Side-chain swaps in an antibody Fv against an IS200-like transposase domain

The surface this antibody covered was mostly loop: an extended stretch at the target's N-terminus, with nearby strand and helix residues and a patch near the C-terminus. The target was a bacterial transposase IS200-like domain-containing protein. All structures and outcomes here were computed, so read every effect on binding as a prediction.

Target sequence: MTRPLRIEYPDAFYHVMTRGNARLPIFEDDSDREGFLALLGTVSDRFNFVFHSFILMGNHYHLLLETPDANLSAGMRHINGVYTQSFNRRHGRSGHVFQGRYKAILVDAEL

Starting Fv: VH: QITLKESGPTLVKPTQTLTLTCTFSGFSSSDVRIIVSWIRQPPGKALEWLASILWSDRKLYNPSLKSRLTVTKDTSKNQVVLTMTNMDPVDTATYYCARLYEQGFDYWGQGTLVTVSS VL: DIQMTQSPSSLSTSVGDRVTITCRASQDIDDSLAWYQQKPGKAPKLLIYDADNLASGVASRFSGSGSGTDFTFTISSLQPEDVATYFCQQSRRFPFTFGQGTKLEIK

Predicted starting complex, target first:
């Protein structure tokens, strides 16, 4: 199975996907989704990410994003870490929300 | 039948500009899964990455050499060209063209030894 | 820039011995690490990519492991044709950087 390139460099475009642990929901209600979207706004400000689109499914999410500062790993660690903390706090849970690290694929900017 | 081959001068005088051409076949430099790069190796020393050119024509350079390097490509000719200015004897090395695919440099040219001396 | 430090710098062992070479990245590179073999006068040959994936046509005695910052390359049973210099290289982010190499010899 071929793994696509996921190299970090200025202005790289990525399709990012992260999946919930054990097929469990990562968004249980609209407040979870609204909190995640607010977090994307924070990451845009703090990490200079540019989010072009997003799809928030019940047990995974997809992002199309651009990284002017070549910092995909740092920004994604923040998104998933902060969301995990918030989700667990809201739902009285502990432990991992996501199954492993995010998946990322370099994409052509014209797509 | 993926191949890459470096061509250009093998002897350059100090202060001159080196121009090397990588001619390749069996893949496209417009493929988003592939990055064509220049890498050098001084005799008996470690490999040093010099420059890469992406499918989008985005160019990336080793920061320690950035002011001296230019990389360009011609996708229709399957060529990538490296220019390095103000050559010095310490730049004597074997220069390789290589492709990055699946996070590894899986195909390399044979390399060309460039000697910089008076 | 991500520095890659290999250990040992040279190694002399016997045919049939297990060979282990380590590589440490100065920053987390996940599993974006490659191992190369280089024989004198030749271009490097890719052996392992993404830390533990064997490249096409490479003998099964070669393997790799690790993630994050600490990586290991192993030859399960050294063969005479394995005399070479071995390099690690991180492909996580520009600028790409290589280890200084490990020269492998047979006693």
């Amino acid at each position: 199975m071929t793994r696509p390139l996921r190299i970090e460099y200025p202005d790289a475009f990525y399709h990012v996907m992260t999946r919930g642990n054990a097929r469990l929901p990562i968004f249980e209600d609209d407040s979870d989704r609204e909190g995640f979207l607010a977090l994307l706004g924070t990451v845009s400000d703090r990490f200079n990410f540019v989010f072009h689109s997003f799809i928030l499914m019940g047990n995974h999410y997809h992002l199309l994003l651009e990284t002017p500062d070549a910092n995909l790993s740092a920004g994604m660690r923040h998104i998933n870490g902060v969301y995990t903390q918030s989700f667990n706090r809201r739902h009285g849970r502990s432990g991992h929300v996501f199954q492993g690290r995010y998946k990322a694929i370099l994409v052509d900017a014209e797509l | 039948q993926i191949t890459l081959k470096e061509s250009g001068p093998t002897l350059v005088k100090p202060t001159q500009t080196l121009t090397l051409t990588c001619t390749f076949s069996g893949f496209s430099s417009s493929d988003v899964r592939i990055i064509v790069s220049w890498i050098r190796q001084p005799p008996g020393k470690a490999l040093e990455w010099l420059a890469s050119i992406l499918w989008s024509d985005r160019k990336l350079y080793n920061p320690s050499l950035k002011s001296r390097l230019t990389v360009t490509k011609d996708t229709s000719k399957n060529q990538v060209v490296l220019t390095m200015t103000n050559m010095d004897p310490v730049d004597t090395a074997t220069y390789y063209c290589a492709r990055l695919y699946e996070q590894g440099f899986d195909y390399w040219g044979q390399g060309t030894l460039v000697t910089v001396s008076s | 820039d991500i520095q890659m430090t290999q250990s040992p710098s040279s190694l002399s062992t016997s045919v049939g011995d297990r060979v282990t070479i380590t590589c440490r990245a100065s920053q987390d590179i996940d599993d974006s690490l490659a191992w190369y073999q280089q024989k004198p006068g030749k271009a490097p040959k890719l052996l392992i990519y993404d830390a533990d994936n064997l490249a096409s046509g490479v003998a099964s005695r070669f393997s790799g492991s690790g993630s994050g910052t600490d990586f290991t390359f192993t030859i399960s049973s050294l063969q005479p044709e394995d005399v070479a210099t071995y390099f690690c290289q991180q492909s996580r982010r520009f600028p790409f950087t290589f280890g200084q190499g490990t020269k492998l010899e047979i006693k």

Numbering is sequential along each chain, with no antibody scheme applied. Antibody residues are marked heavy or light, and unmarked residues belong to the target.

The first candidate carried heavy I34F, at a CDR-H1 isoleucine that only grazed Leu5. Against the target, the swap made for a far worse predicted binder, with no reliable bound structure. The position may have lacked room for a ring.

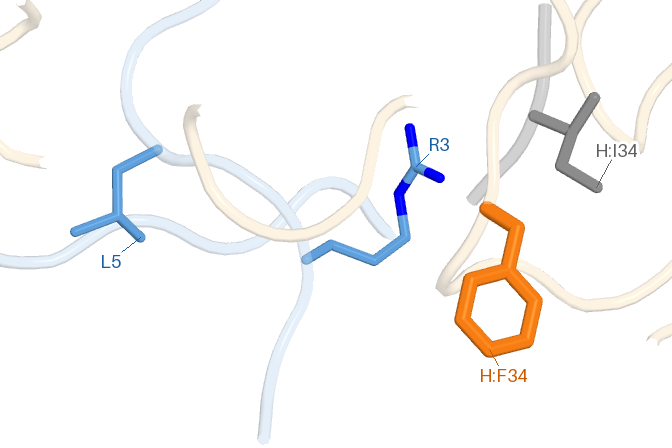
Heavy I34F near Arg3 and Leu5, with the old side chain gray, the new one orange and target residues blue. Throughout, dashed lines are the polar contacts of just the one model drawn; the text counts only contacts that most of the models share.

Next came heavy I34V with heavy Q103K. The CDR-H3 glutamine had lain against Leu5 and Arg6 and hydrogen-bonded to the Arg6 backbone. This variant was predicted to bind far less strongly than the starting design and could not be placed confidently. A lysine beside Arg6 might have been repelled, but neither swap was tested alone.

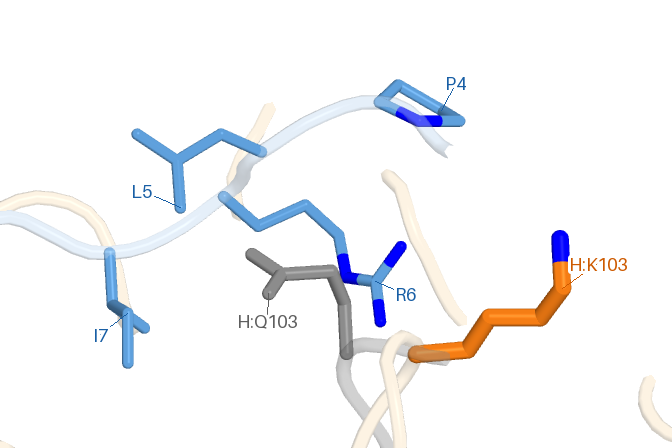
Heavy Q103K beside Pro4, Leu5, Arg6 and Ile7.

Heavy R33L, heavy W55F and light R92E went in together. Heavy Arg33 had brushed Leu5, heavy Trp55 had covered Leu106, and light Arg92 had held Glu8 through a salt bridge and a backbone hydrogen bond. The changes seemed to hurt badly in the model, leaving no dependable pose. An acid facing Glu8 was one plausible cause.

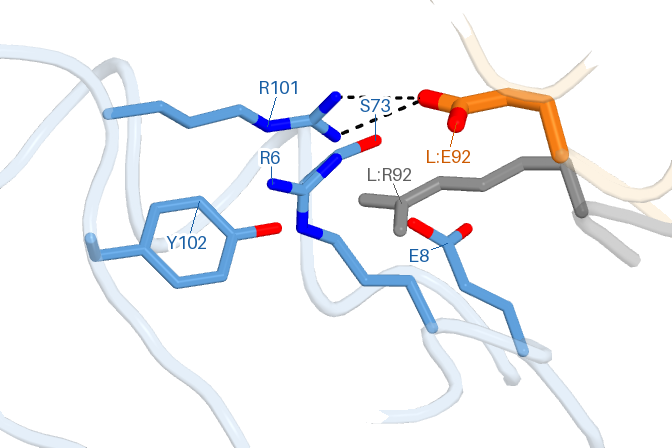
Light R92E among Arg6, Glu8, Ser73, Arg101 and Tyr102.

Heavy L100F enlarged a CDR-H3 leucine resting on Leu5 and Ile7. Introducing it lowered predicted binding. The ring kept both partners, but heavy Gln103 lost its contact with Leu5, suggesting crowding.

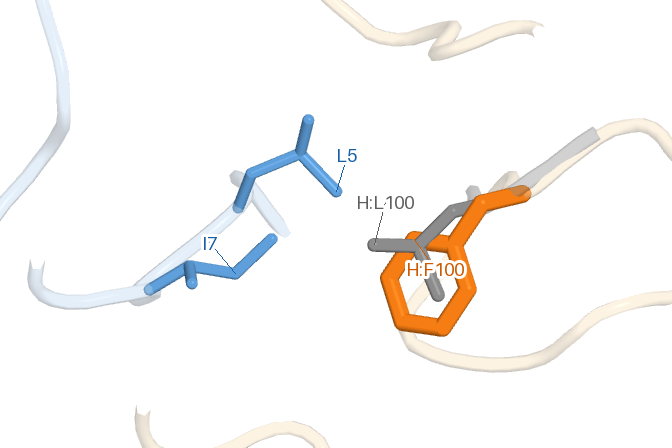
Heavy L100F with Leu5 and Ile7.

The next candidate combined heavy L60V, light R92K and light F94M. Heavy Leu60 had touched Tyr9, and light Phe94 both Ile7 and Tyr9. Light Arg92 had bonded to Glu8 and Tyr102 while close to the positive Arg6 and Arg101. The trio made for a better predicted binder and became the current lead. Valine and methionine kept their predecessors' contacts. The lysine retained the Glu8 backbone bond, gave up the salt bridge and Tyr102, and hydrogen-bonded to Ser73. Its charge also no longer sat near Arg6, perhaps easing repulsion, though the credit could not be divided.

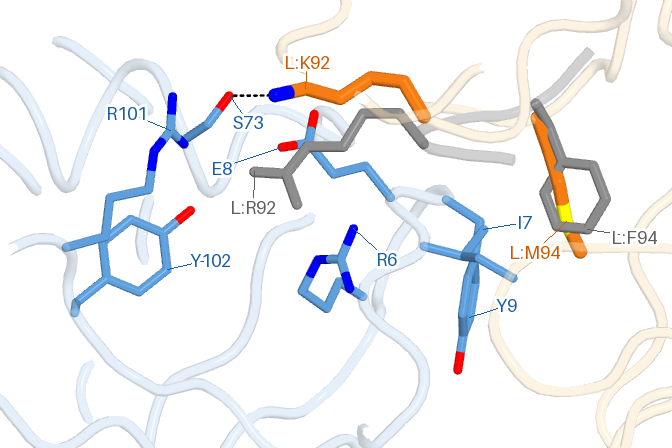
Light R92K and F94M around Arg6, Ile7, Glu8, Tyr9 and Ser73.

On that lead came heavy E102Y, light S91F and light K92H, where the old residues had respectively touched Thr2, skimmed Ile7, and bonded to Glu8 and Ser73. In the model, this variant seemed to bind less strongly than the current lead. The tyrosine spread across Thr2, Arg3 and Pro4, but the histidine missed Ser73 and the phenylalanine gained nothing. Heavy Gln103 also let go of Arg6, so the losses may have outweighed the added packing.

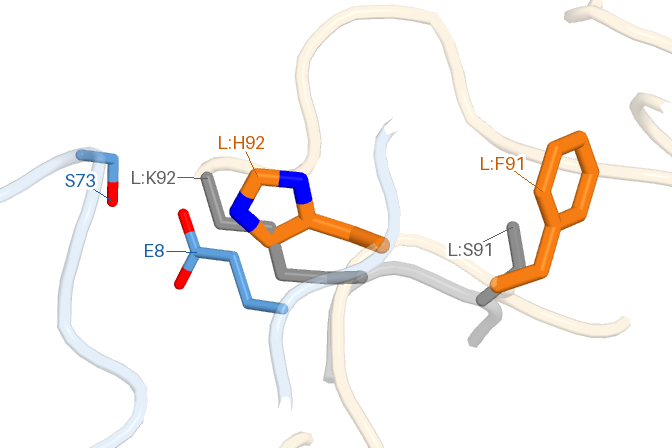
Light K92H and S91F with Glu8 and Ser73.

Heavy I35L reshaped a CDR-H1 side chain lying against Leu5. The change seemed to help predicted binding and was carried forward. The leucine itself only grazed Ile7, while heavy Arg58 gained a hydrogen bond to the Asp11 backbone. Any benefit was probably indirect, through how the loops settled.

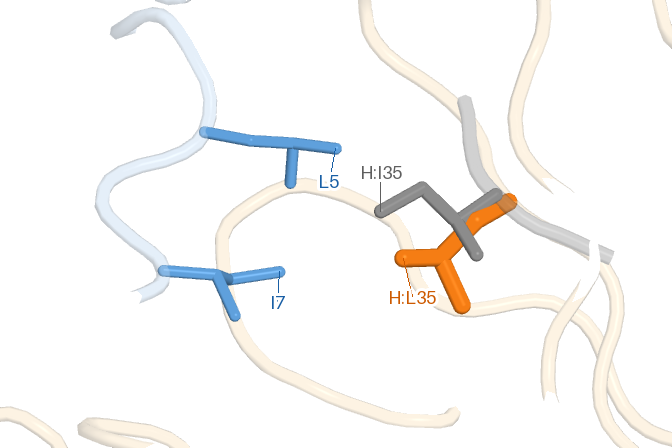
Heavy I35L near Leu5 and Ile7.

Heavy V60F, light R93I and light M94F followed. Heavy Val60 and light Met94 had both touched Tyr9, while light Arg93 had paired with Glu8 and bonded to the Ala70 backbone. Introducing the three sharply lowered computed binding. Both rings contacted Tyr9, but light Phe94 lacked the methionine's backbone bond to Glu8, and isoleucine could make neither of the arginine's polar links. A looser hold on Glu8 was the likely cost.

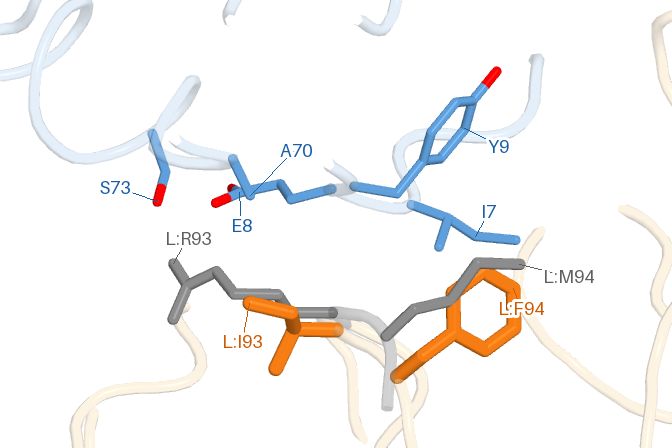
Light M94F and R93I with Ile7, Glu8, Tyr9 and Ala70.

Heavy S56N replaced a CDR-H2 serine sitting against Asp108. It made for an essentially unchanged predicted binder and was not kept. The asparagine scarcely reached Asp108 and heavy Arg58 lost its Asp11 bond, suggesting that neither contact was decisive.

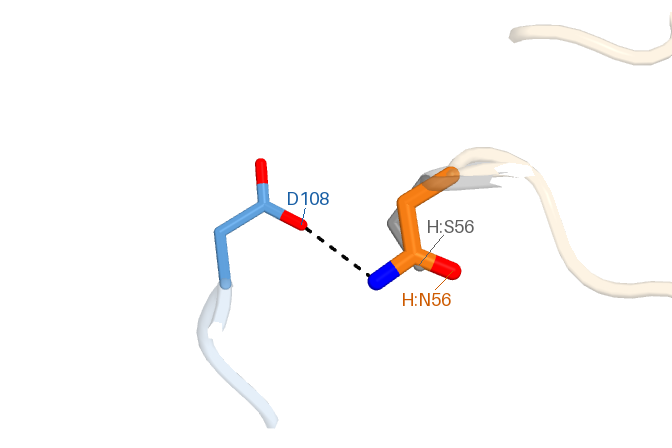
Heavy S56N next to Asp108.

Heavy I34F was then paired with heavy Q103Y, replacing the isoleucine that skimmed Leu5 and the glutamine that held Leu5 and Arg6. This variant was expected to bind far less strongly than the current lead. The phenylalanine still hardly met Leu5, and the tyrosine lay on Arg6 without the backbone bond. Since heavy I34F had been damaging alone, the tyrosine's share was unclear.

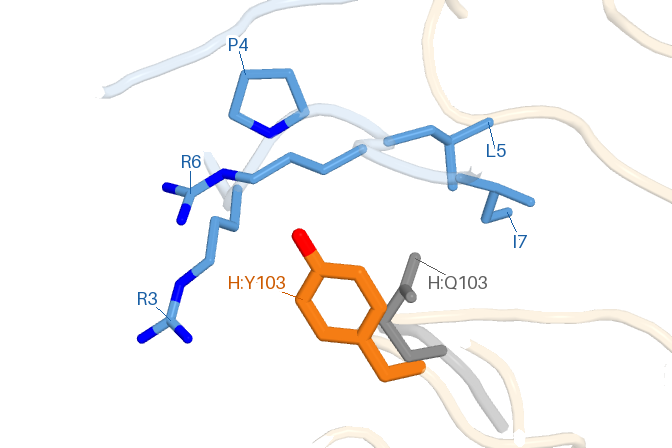
Heavy Q103Y along the target segment from Arg3 to Ile7.

Light D50G and light R93H removed an aspartate paired with Arg3 and Arg6 and an arginine linked to Glu8 and Ala70. The changes seemed to hurt modeled binding. Glycine made no lasting contact, and histidine offered Glu8 a hydrogen bond in place of a salt bridge. Poorer charge matching probably explained the drop.

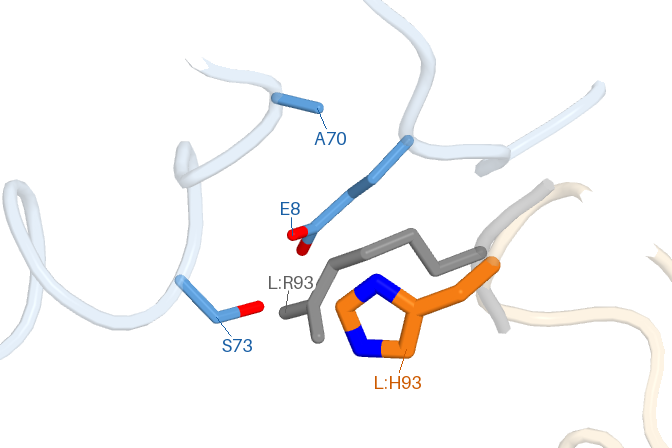
Light R93H near Glu8, Ala70 and Ser73.

Another candidate joined heavy W55I, heavy Q103M and light K92P. The tryptophan had touched Val107, while the glutamine and lysine had bonded to the backbones of Arg6 and Glu8. Introducing these swaps greatly lowered predicted binding, and no trustworthy complex emerged. Proline lacks a backbone NH and restricts loop shape, so it may have disrupted the Glu8 pairing, though the other swaps could also have contributed.

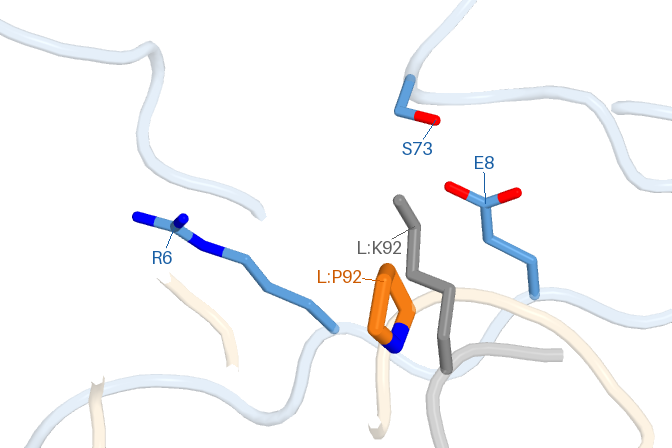
Light K92P with Arg6, Glu8 and Ser73.

Heavy L100F returned, now in a lead where the leucine rested only on Ile7. It made for a roughly unchanged predicted binder, and the lead stood. The ring reached both Leu5 and Ile7 without displacing other contacts. The swaps adopted since its earlier test may have made room for it.

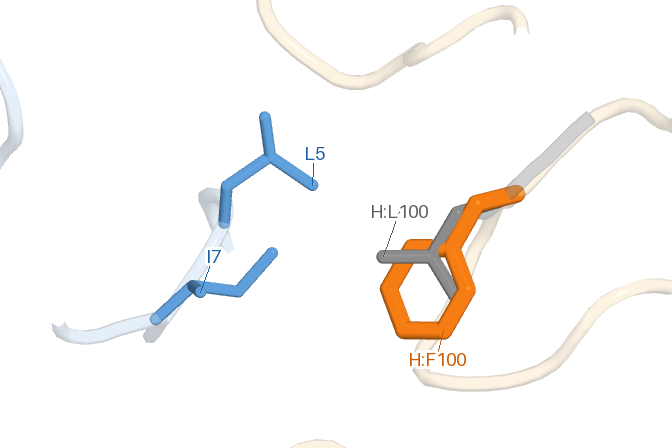
Heavy L100F beside Leu5 and Ile7.

Heavy L100F was next combined with heavy E102A, which trimmed a glutamate lying against Thr2. This variant was predicted to bind more strongly than the current lead and replaced it. The alanine met Arg3, and both heavy Phe100 and heavy Trp55 settled on Leu5, although light Asp31 and light Asp50 lost their salt bridges to Arg3. Because the ring alone had been neutral, the alanine appeared to make the difference in this setting, perhaps by letting the target's N-terminus repack.

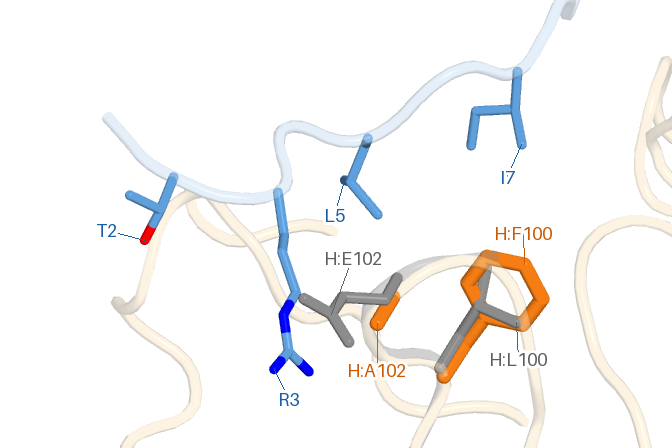
Heavy E102A and L100F with Thr2, Arg3, Leu5 and Ile7.

Light S91W put a large ring where serine had just brushed Arg6 and Ile7. The change seemed to hurt in the prediction. The tryptophan made only glancing contacts, and although other residues regained Ile7 and Arg3, heavy Gln103 and light Asp50 both lost Arg6. The glutamine had also let go in the candidate containing light S91F, suggesting that bulk here disturbed the Arg6 site.

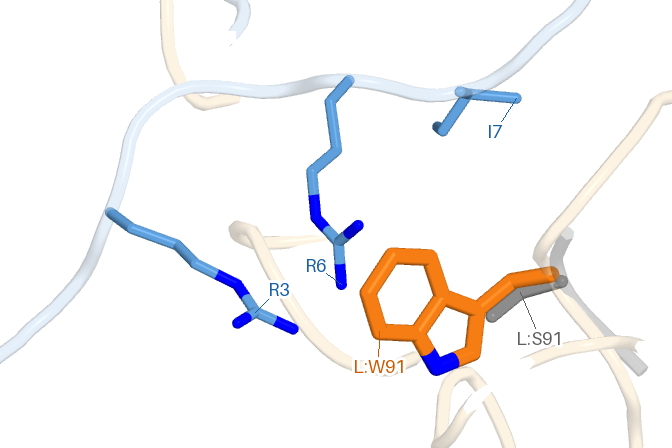
Light S91W among Arg3, Arg6 and Ile7.

Heavy F100R and light D30G replaced the ring on Leu5 and an aspartate paired with Arg101. Introducing them steeply lowered expected binding and left the pose unresolved. Either a charge in a hydrophobic patch or the missing salt bridge could have been responsible.

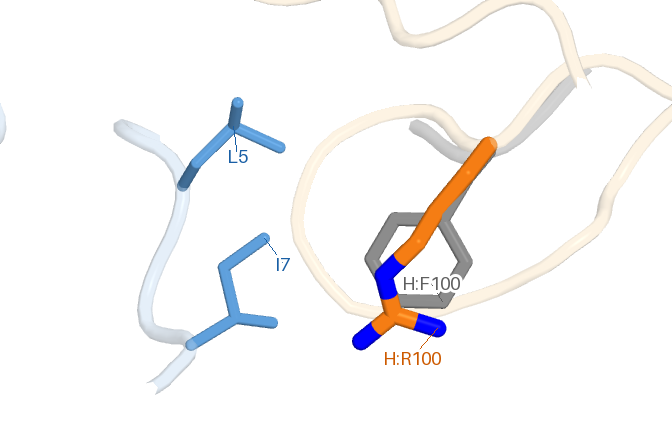
Heavy F100R near Leu5 and Ile7, with the variant laid onto the earlier design's pose.

Heavy V32A, heavy R33E and light K92R changed two residues touching Met1 and the lysine bonded to Glu8 and Ser73. Against the target, they made for a worse predicted binder. The alanine only grazed Leu5, the glutamate moved to Thr2 and Arg3, and heavy Trp55 lost Leu5. The arginine kept the lysine's bonds but lay near the positive Arg77 instead of Arg101. Lost hydrophobic packing was a possible cause, though no swap was isolated.

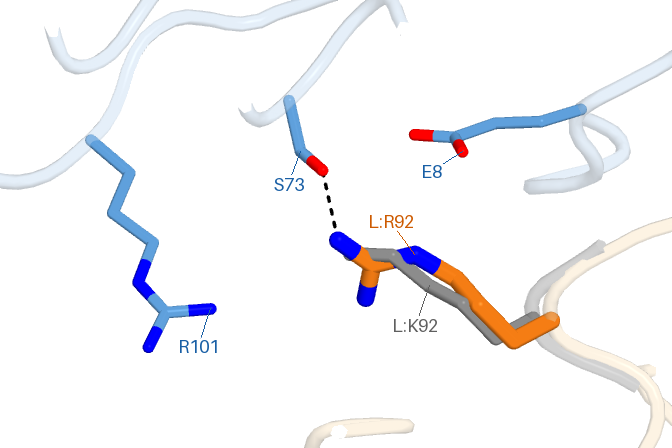
Light K92R with Glu8, Ser73 and Arg101.

The best design overall carried heavy I35L, L60V, L100F and E102A with light R92K and F94M. It was predicted to bind far better than the start, with a confidently modeled interface.

Final Fv: VH: QITLKESGPTLVKPTQTLTLTCTFSGFSSSDVRILVSWIRQPPGKALEWLASILWSDRKVYNPSLKSRLTVTKDTSKNQVVLTMTNMDPVDTATYYCARFYAQGFDYWGQGTLVTVSS VL: DIQMTQSPSSLSTSVGDRVTITCRASQDIDDSLAWYQQKPGKAPKLLIYDADNLASGVASRFSGSGSGTDFTFTISSLQPEDVATYFCQQSKRMPFTFGQGTKLEIK

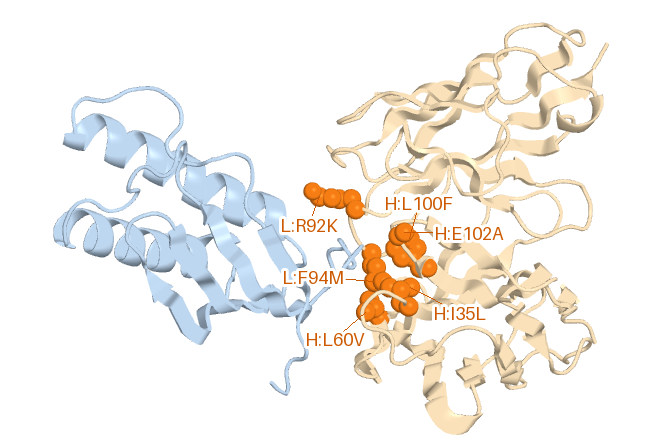
The whole final complex, with the target pale blue, the binder pale orange and side chains that differ from the start as orange spheres.

The predictions favored a binder that held the target's N-terminal stretch by its backbone, with heavy Gln103 bonding to Arg6, and light Lys92 and light Met94 to Glu8. Around those bonds they favored complementary charges: light Lys92 and light Arg93 for Glu8, and aspartates at light 30, 31 and 50 for Arg101 and Arg6. Hydrophobic side chains covered the rest, with heavy Leu35, Trp55 and Phe100 on the target's Leu5, light Phe96 on Ile7, and heavy Leu54, heavy Val60 and light Met94 on Tyr9. The ring at heavy 100 paid off only alongside a small alanine at heavy 102.

The predictions disfavored large rings at heavy 34 and light 91. Less certainly, because those swaps came in groups, they also argued against replacing heavy Gln103, putting a charge at heavy 100, placing an acid or proline at light 92, or stripping away the light chain's salt bridges.